User: The target is avian cystatin A: MVLGNNFSGRPSSEPLHISKKFPATMMTGGLSDPKPATAEVQHLADQVKPQLESRENKTYQTFTAIIYRTQVVAGTNYFIKVQISDEYIHLKIFQALPHENQHPSLTGYQTGKTRDDPLVYF

The starting antibody Fv, numbered sequentially along each chain, is: VH: EVQLVQSGAEVKKPGSSVKVSCKASGGSIRNYIISWVRQAPGQGLEWMGAILPRADKINYAQKFQGRVTITADESTSTAYMELSSLRSEDTAVYYCARQRVPEQPLDYWGQGTLVTVSS VL: NFMLTQPHSVSESPGKTVTISCTRSSGSISGFAVQWYQQRPGSAPTTVIYESSKRPSGVPDRFSGSIDSSSNSASLTISGLKTEDEADYYCQSLDSSAEEAIFGGGTKLTVL

The predicted pose of the binder on its target:
Amino acid sequence: MVLGNNFSGRPSSEPLHISKKFPATMMTGGLSDPKPATAEVQHLADQVKPQLESRENKTYQTFTAIIYRTQVVAGTNYFIKVQISDEYIHLKIFQALPHENQHPSLTGYQTGKTRDDPLVYF
Amino acid sequence: EVQLVQSGAEVKKPGSSVKVSCKASGGSIRNYIISWVRQAPGQGLEWMGAILPRADKINYAQKFQGRVTITADESTSTAYMELSSLRSEDTAVYYCARQRVPEQPLDYWGQGTLVTVSS
Amino acid sequence: NFMLTQPHSVSESPGKTVTISCTRSSGSISGFAVQWYQQRPGSAPTTVIYESSKRPSGVPDRFSGSIDSSSNSASLTISGLKTEDEADYYCQSLDSSAEEAIFGGGTKLTVL
């Protein structure tokens, strides 16, 4: 929120009228269910791979997108689980609307993840 | 080129309210986050809250919750920030600024609106 | 919320290099993009670095940004200092759980 916010596309015990409870149920309320990575999602990960490698000062031989979730913003935020070895990295990538013709941005990431760590909002 | 043009300076008494406007020229505000940031004299920048008009989502900094109201009118491409129960420490320059997503920079700033709160 | 701590002021001579630090109090600095803004007296801030290390169009390449995970800090480095670089500089990052923009306290750069 704006965009706030604290909290989520669905809460199991969500009270009525809480859309403005500080804040609206958060950005997690707009996060899609996890889906298997597609070729398009792999391509998106590959486009930001150089940015990640530069920030981590590493080169990744394996960089396989496994699952992803999306969030509608002024474009789309993608949350992607990427396998680099026995370890995983969760990426947050902003993709602008098509007519804006902009390259995807790596806006956040979390290292040291495992296969079973859930892909959650961050 | 997008420009954010704010309403003029105001002098207010303690206990009153102020409503500052922020009009986008050269573009729509619908798909952008409009944030409000204030700066007291000689002090740093302090984020107050933001609105995304497309999604009708509003977020307020905890410090201002209950005193600040942020709204937008897409038909006039104008955002508003109202701060109530004014105190002398609310004397500041109030900026609006545009952002695509929270993770990216505030890339266009209004010129600022000085609000002076004094007896 | 976390805090971003900057030195209150720094100074350096024209032609030299200065580095302004921005230390994050909790959580990893590298997990989210860091923005840097320049503010001259009487003016609104302008972006000089975004996504931790990128420059907007029109910002000279003597401005650079970096991350140091070991100190949990971001840095703005300005080489070849010019008198027009004298300004206040703010780092900023997202508190994603609160969805708030968090600013550092600001650093006054004096060029003498």

All structures and binding outcomes here are computational predictions, and none has been measured.

Evaluate light-chain F32K as the first step: better binder, worse binder, or equivalent?

Expert: A better binder, by prediction. In CDR-L1, Phe32 rests against target Phe122. With lysine, the pose shifts and this residue's backbone hydrogen-bonds to target Arg55, so the gain may owe more to loop placement than to the new charge. F32K is kept.

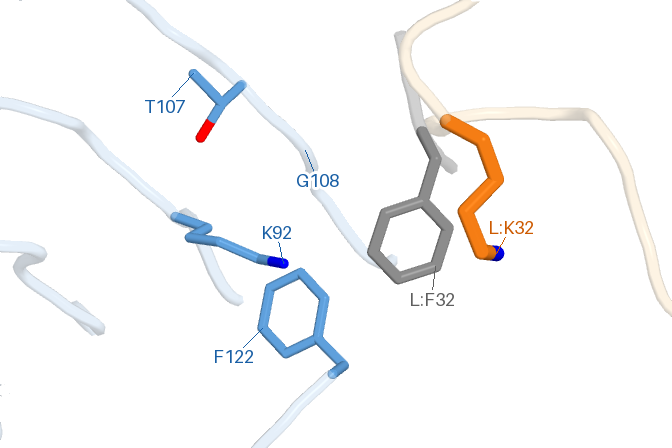
Light-chain F32K, with the old side chain gray, the new one orange, and target Lys92, Thr107, Gly108 and Phe122 blue. Here and below, any dashes link polar atoms that lie close in one sampled model; the discussion ignores those that don't recur across predictions.

User: Is binding diminished in the light-chain G31D variant?

Expert: Yes, predicted binding falls sharply. Gly31 in CDR-L1 makes a backbone-to-backbone hydrogen bond with target Tyr109, whereas the aspartate variant cannot be placed reliably. Such a close approach may leave no room for a side chain. Glycine stays.

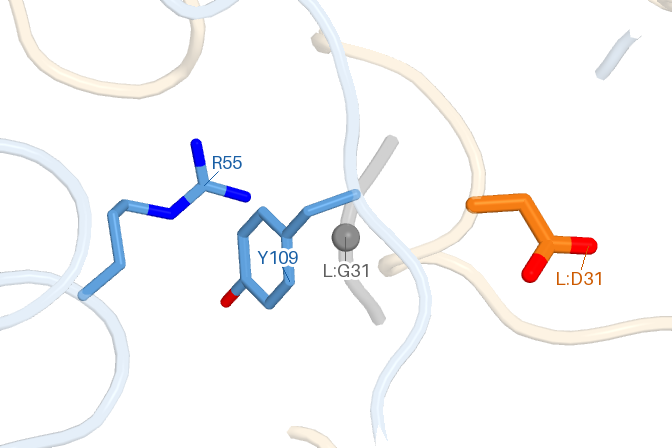
Light-chain G31D laid onto the earlier pose, with target Arg55 and Tyr109.

User: Where does heavy-chain R100Y/light-chain E99D land relative to the best design so far?

Expert: Far below it in the predictions. Arg100 in CDR-H3 lies against target Phe94 and forms a salt bridge with target Glu100. Glu99 in CDR-L3 hydrogen-bonds to the target's Thr28, Tyr121 and Met27 backbone. Tyrosine removes a charge and aspartate shortens the reach, but the variant has no dependable pose and neither substitution can be singled out. Both are dropped.

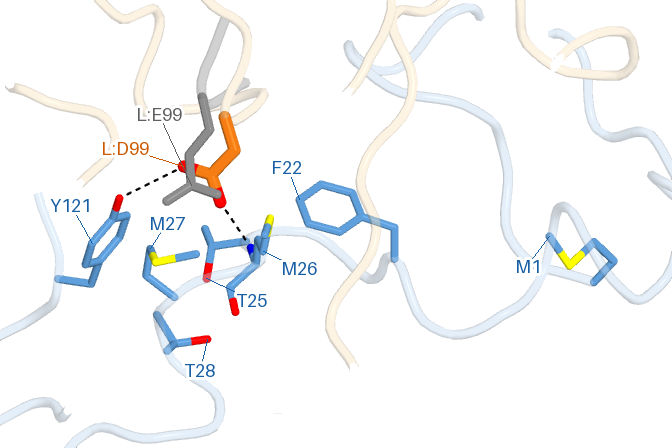
Light-chain E99D, with target Met26, Met27, Thr28 and Tyr121.

User: Is heavy-chain Y32S/R100Y better, worse or equivalent?

Expert: It is predicted to be much worse. Tyr32 in CDR-H1 hydrogen-bonds to target Glu100, the same acid that heavy-chain Arg100 pairs with. Replacing both partners plausibly leaves that patch unanchored, although the new pose is too uncertain to show it. Neither substitution is kept.

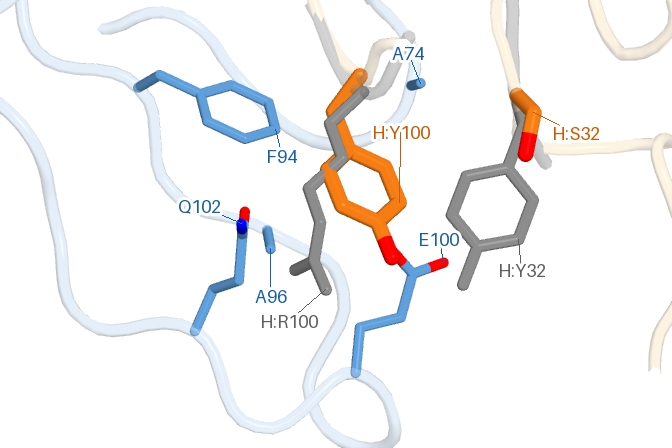
Heavy-chain Y32S/R100Y, with target Ala74, Phe94, Ala96, Glu100 and Gln102.

User: Does heavy-chain Y32R diminish binding?

Expert: No, predicted binding is enhanced. The hydrogen bond to target Glu100 becomes a salt bridge, suggesting that this acid welcomes a second positive partner. The pose also shifts, and heavy-chain Asn59 meets target Met27. Y32R is carried forward.

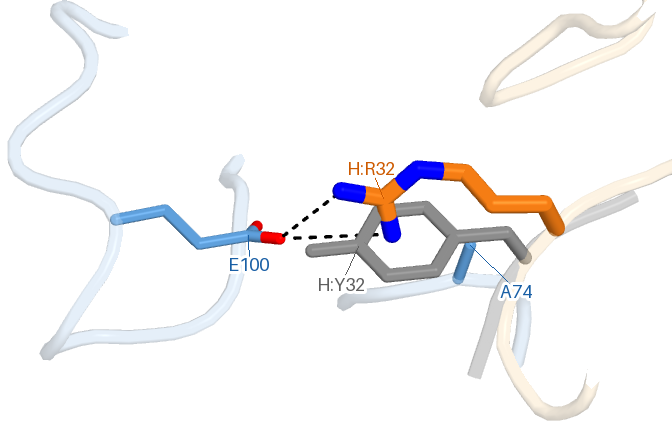
Heavy-chain Y32R, with target Ala74 and Glu100.

User: Where does heavy-chain P102Q land?

Expert: Far below the best design so far, as computed. Pro102 in CDR-H3 sits against target Thr28, and with glutamine no trustworthy pose emerges. Proline restricts the backbone, so it may also hold neighboring loop residues in position for their contacts. It stays.

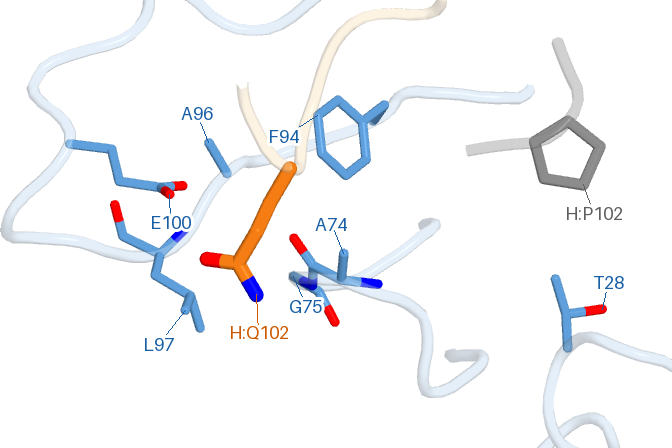
Heavy-chain P102Q laid onto the earlier pose, with target Thr28, Ala74, Phe94 and Glu100.

User: Evaluate heavy-chain A55R/light-chain S30R: better, worse or equivalent?

Expert: A far better binder, by prediction. In CDR-H2, Ala55 has no consistent contact, while arginine hydrogen-bonds to the backbone of target Met26 and Met27 and lies along Thr28 and Gly29. In CDR-L1, Ser30 only grazes target Glu56 and Tyr109, while arginine forms a salt bridge with Glu56 and touches target Thr111, despite the like charge of target Lys58 nearby.

The pose shifts and heavy-chain Asn59 leaves target Met27. Both long side chains appear to reach partners that the short ones miss, though this step cannot divide the credit. Both are kept.

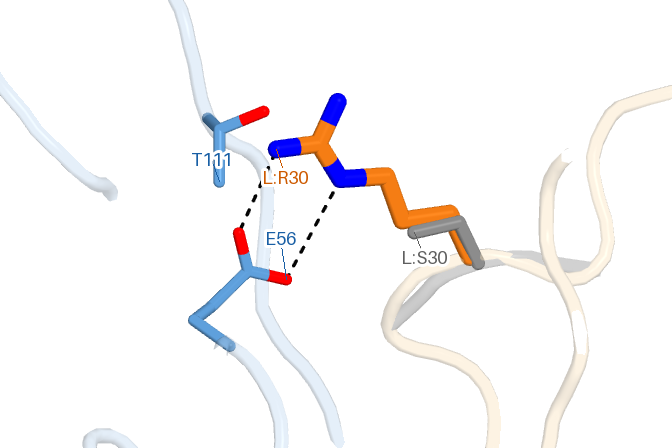
Light-chain S30R, with target Glu56 and Thr111.

User: Is binding diminished with light-chain E99N?

Expert: Yes, it is expected to weaken. Light-chain Glu99 contacts target Met26 and Met27 and hydrogen-bonds to Met27 and Thr28. The shorter, neutral asparagine bonds to target Tyr121 instead. In the shifted pose, heavy-chain Arg55 also gives up target Met27 and Thr28 while gaining Val72. Glutamate's length and charge probably both suit this target loop, and it stays.

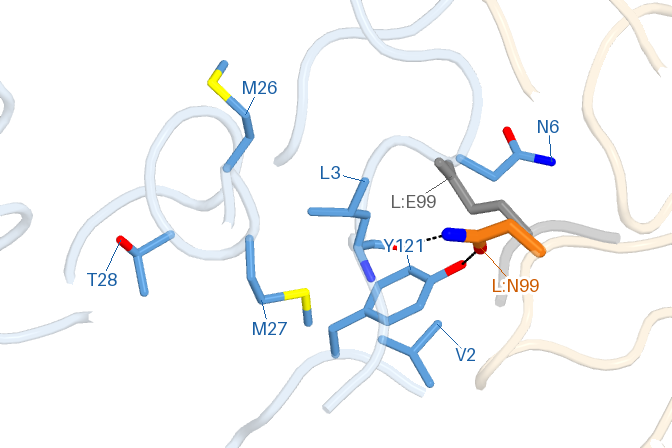
Light-chain E99N, with target Met26, Met27, Thr28 and Tyr121.

User: Where does light-chain E100A stand against the best design so far?

Expert: About on par in the predictions. Neither residue at this CDR-L3 position keeps steady contact with the target. Elsewhere, heavy-chain Arg32 loses its salt bridge and heavy-chain Gln104 its hydrogen bond to target Ser105, perhaps offset by new packing against target Ala74 and Thr28. The substitution is not adopted.

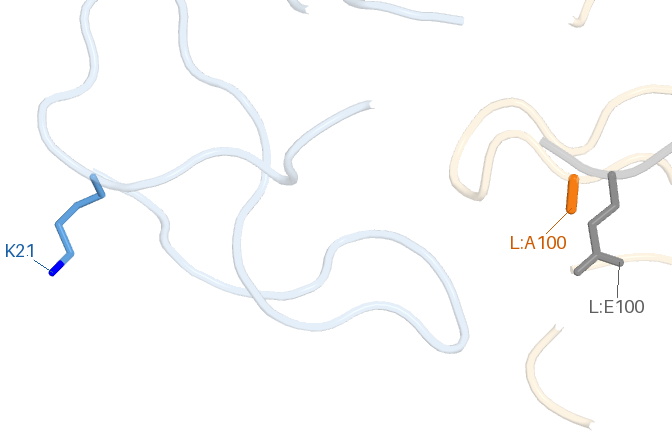
Light-chain E100A, with target Lys21.

User: Is heavy-chain R100Y alone better, worse or equivalent?

Expert: Worse, as modelled. Tyrosine preserves the contact with target Phe94 but cannot form the salt bridge to target Glu100, and light-chain Glu99 loses its bond to the target's Thr28 backbone. Packing alone apparently cannot replace a side chain that both packs and pairs charges, so arginine remains.

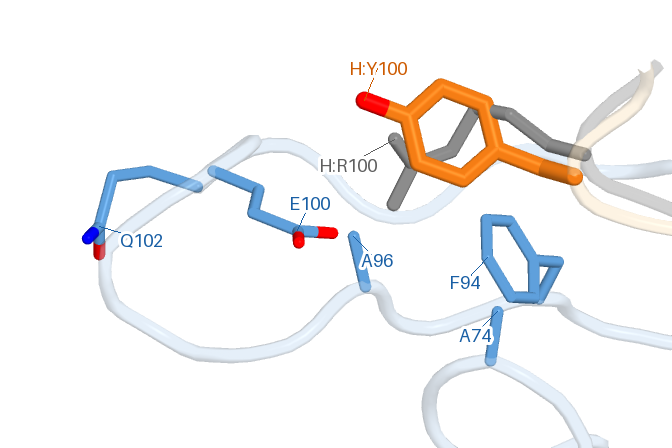
Heavy-chain R100Y, with target Ala74, Phe94, Ala96, Glu100 and Gln102.

User: Does heavy-chain K57L diminish binding?

Expert: Yes, computed binding drops. Lys57 in CDR-H2 lies against target Met27, and leucine touches both Met26 and Met27. However, the pose moves, and Met27 loses its packing with heavy-chain Ala50 and Leu52 and its backbone bond to heavy-chain Arg55. The local gain seems to cost more in the surrounding fit. Lysine stays.

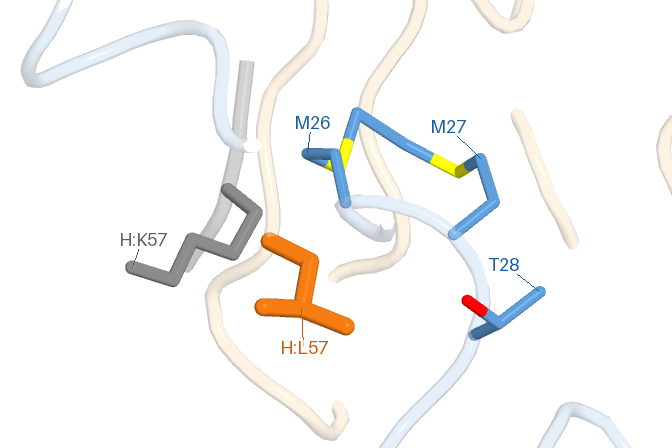
Heavy-chain K57L, with target Met26, Met27 and Thr28.

User: Where does heavy-chain R54L/R55A land?

Expert: Below the best design so far, by prediction. Heavy-chain position 54 only brushes target Val73 with either residue, but alanine at 55 forfeits the arginine's contacts from target Met26 to Gly29. The pose shifts, and heavy-chain Ala50 and light-chain Glu99 also lose contacts on that loop. This points to R55A as the likelier cause without isolating it. Both arginines stay.

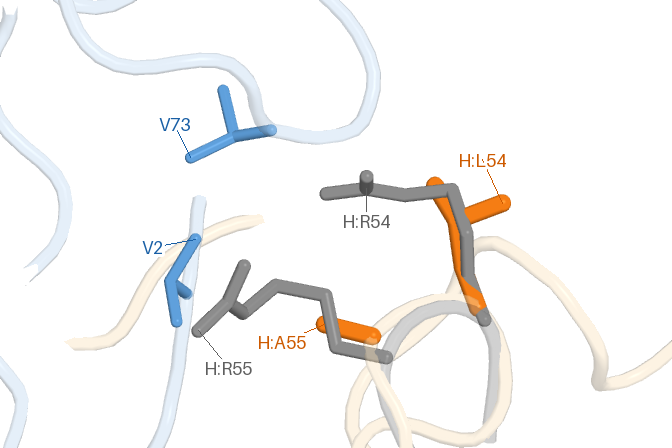
Heavy-chain R54L/R55A, with the old binder laid onto the new pose beside target Val2 and Val73.

User: Evaluate heavy-chain K57S/light-chain S96K: better, worse or equivalent?

Expert: Far worse in predicted binding. Heavy-chain Ser57 touches target Met26 instead of Met27, and heavy-chain Ala50, Arg55 and Pro102 lose contacts with target Met27 or Thr28. In CDR-L3, Ser96 scarcely reaches target Tyr121 and Phe122. Lysine packs against and hydrogen-bonds to both, but sits near the positive target Lys92. Charge repulsion, a disturbed fit around Met27, or both could outweigh the new contacts. The pair is dropped.

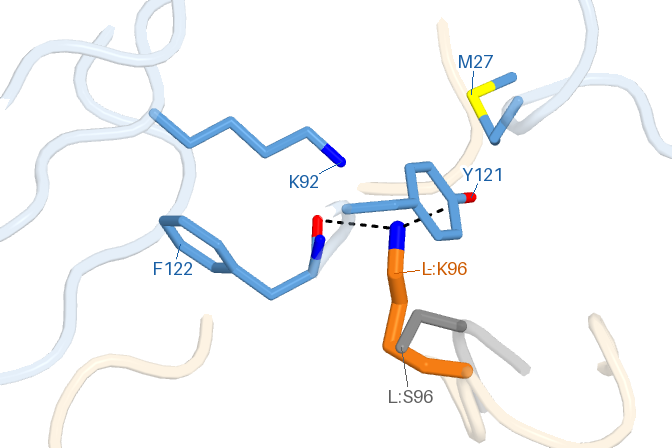
Light-chain S96K, with target Met27, Lys92, Tyr121 and Phe122.

User: Is binding diminished with heavy-chain K57L/light-chain E99L?

Expert: Yes, it is predicted to be weaker. Light-chain Leu99 rests on target Met27 and Tyr121 but lacks glutamate's hydrogen bonds, and heavy-chain position 57 slips from target Met27 to Met26. In the altered pose, heavy-chain Ala50 leaves target Met27, while heavy-chain Arg55 trades target Met27 and Thr28 for backbone bonds to Gly29 and Val72. Hydrophobic contact seems a poor replacement for the polar network, though E99L is not tested alone. Neither is kept.

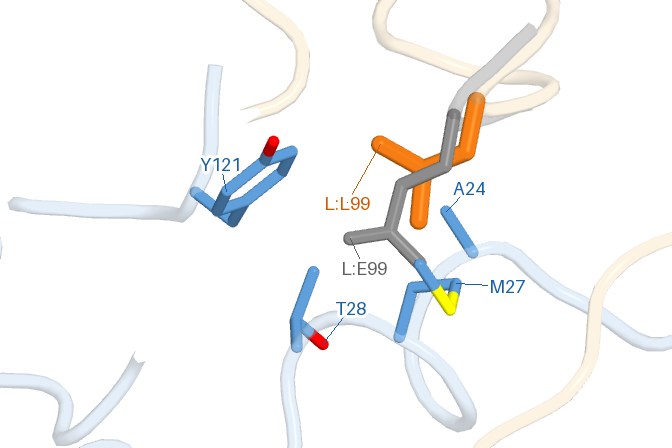
Light-chain E99L, with the old binder laid onto the new pose beside target Ala24, Met27, Thr28 and Tyr121.

User: Where does light-chain S97D land relative to the best design so far?

Expert: Roughly on par, as computed. Ser97 in CDR-L3 has no lasting target contact, and aspartate only skims target Lys21 and Pro23 in a shifted pose. The position is probably too peripheral for this charge to matter, and serine stays.

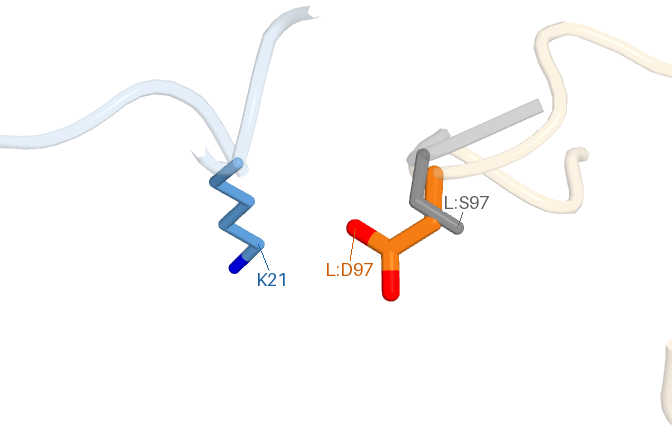
Light-chain S97D, with target Lys21.

User: Which design is best overall?

Expert: The one carrying heavy-chain Y32R/A55R and light-chain S30R/F32K. It is predicted to bind far better than the start, with a confidently modelled interface.

Its sequence is: VH: EVQLVQSGAEVKKPGSSVKVSCKASGGSIRNRIISWVRQAPGQGLEWMGAILPRRDKINYAQKFQGRVTITADESTSTAYMELSSLRSEDTAVYYCARQRVPEQPLDYWGQGTLVTVSS VL: NFMLTQPHSVSESPGKTVTISCTRSSGSIRGKAVQWYQQRPGSAPTTVIYESSKRPSGVPDRFSGSIDSSSNSASLTISGLKTEDEADYYCQSLDSSAEEAIFGGGTKLTVL

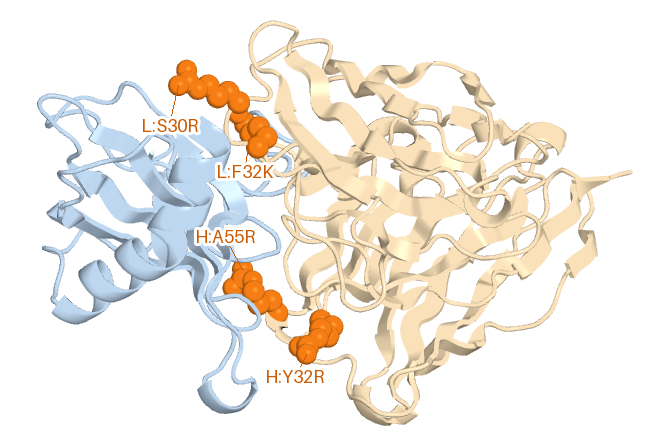
The whole final complex, with the target pale blue, the binder pale orange and side chains that differ from the start as orange spheres.

User: What does this target want from a binder?

Expert: The predictions favor complementary charges around a packed center. Heavy-chain Arg100, Val101 and Gln104 cover target Phe94. Heavy-chain Arg32 and Arg100 pair with target Glu100, heavy-chain Glu103 with target Lys92, and light-chain Arg30 with target Glu56.

Along the target loop from Met26 to Gly29, they favor long, hydrogen-bonding side chains, namely heavy-chain Arg55 and light-chain Glu99, while heavy-chain Ile33, Ala50, Leu52 and Lys57 cradle Met27. Loop shape appears to matter too, favoring proline at heavy-chain 102, and glycine and lysine at light-chain 31 and 32, which both bond through their backbones.

They argue against adding bulk at that glycine, replacing that proline, removing the charge of heavy-chain Arg100, or putting shorter or hydrophobic residues at heavy-chain 57 and light-chain 99. A positive charge beside target Lys92 is also suspect. New contacts are unlikely to improve predicted binding if they loosen the overall fit around target Met27.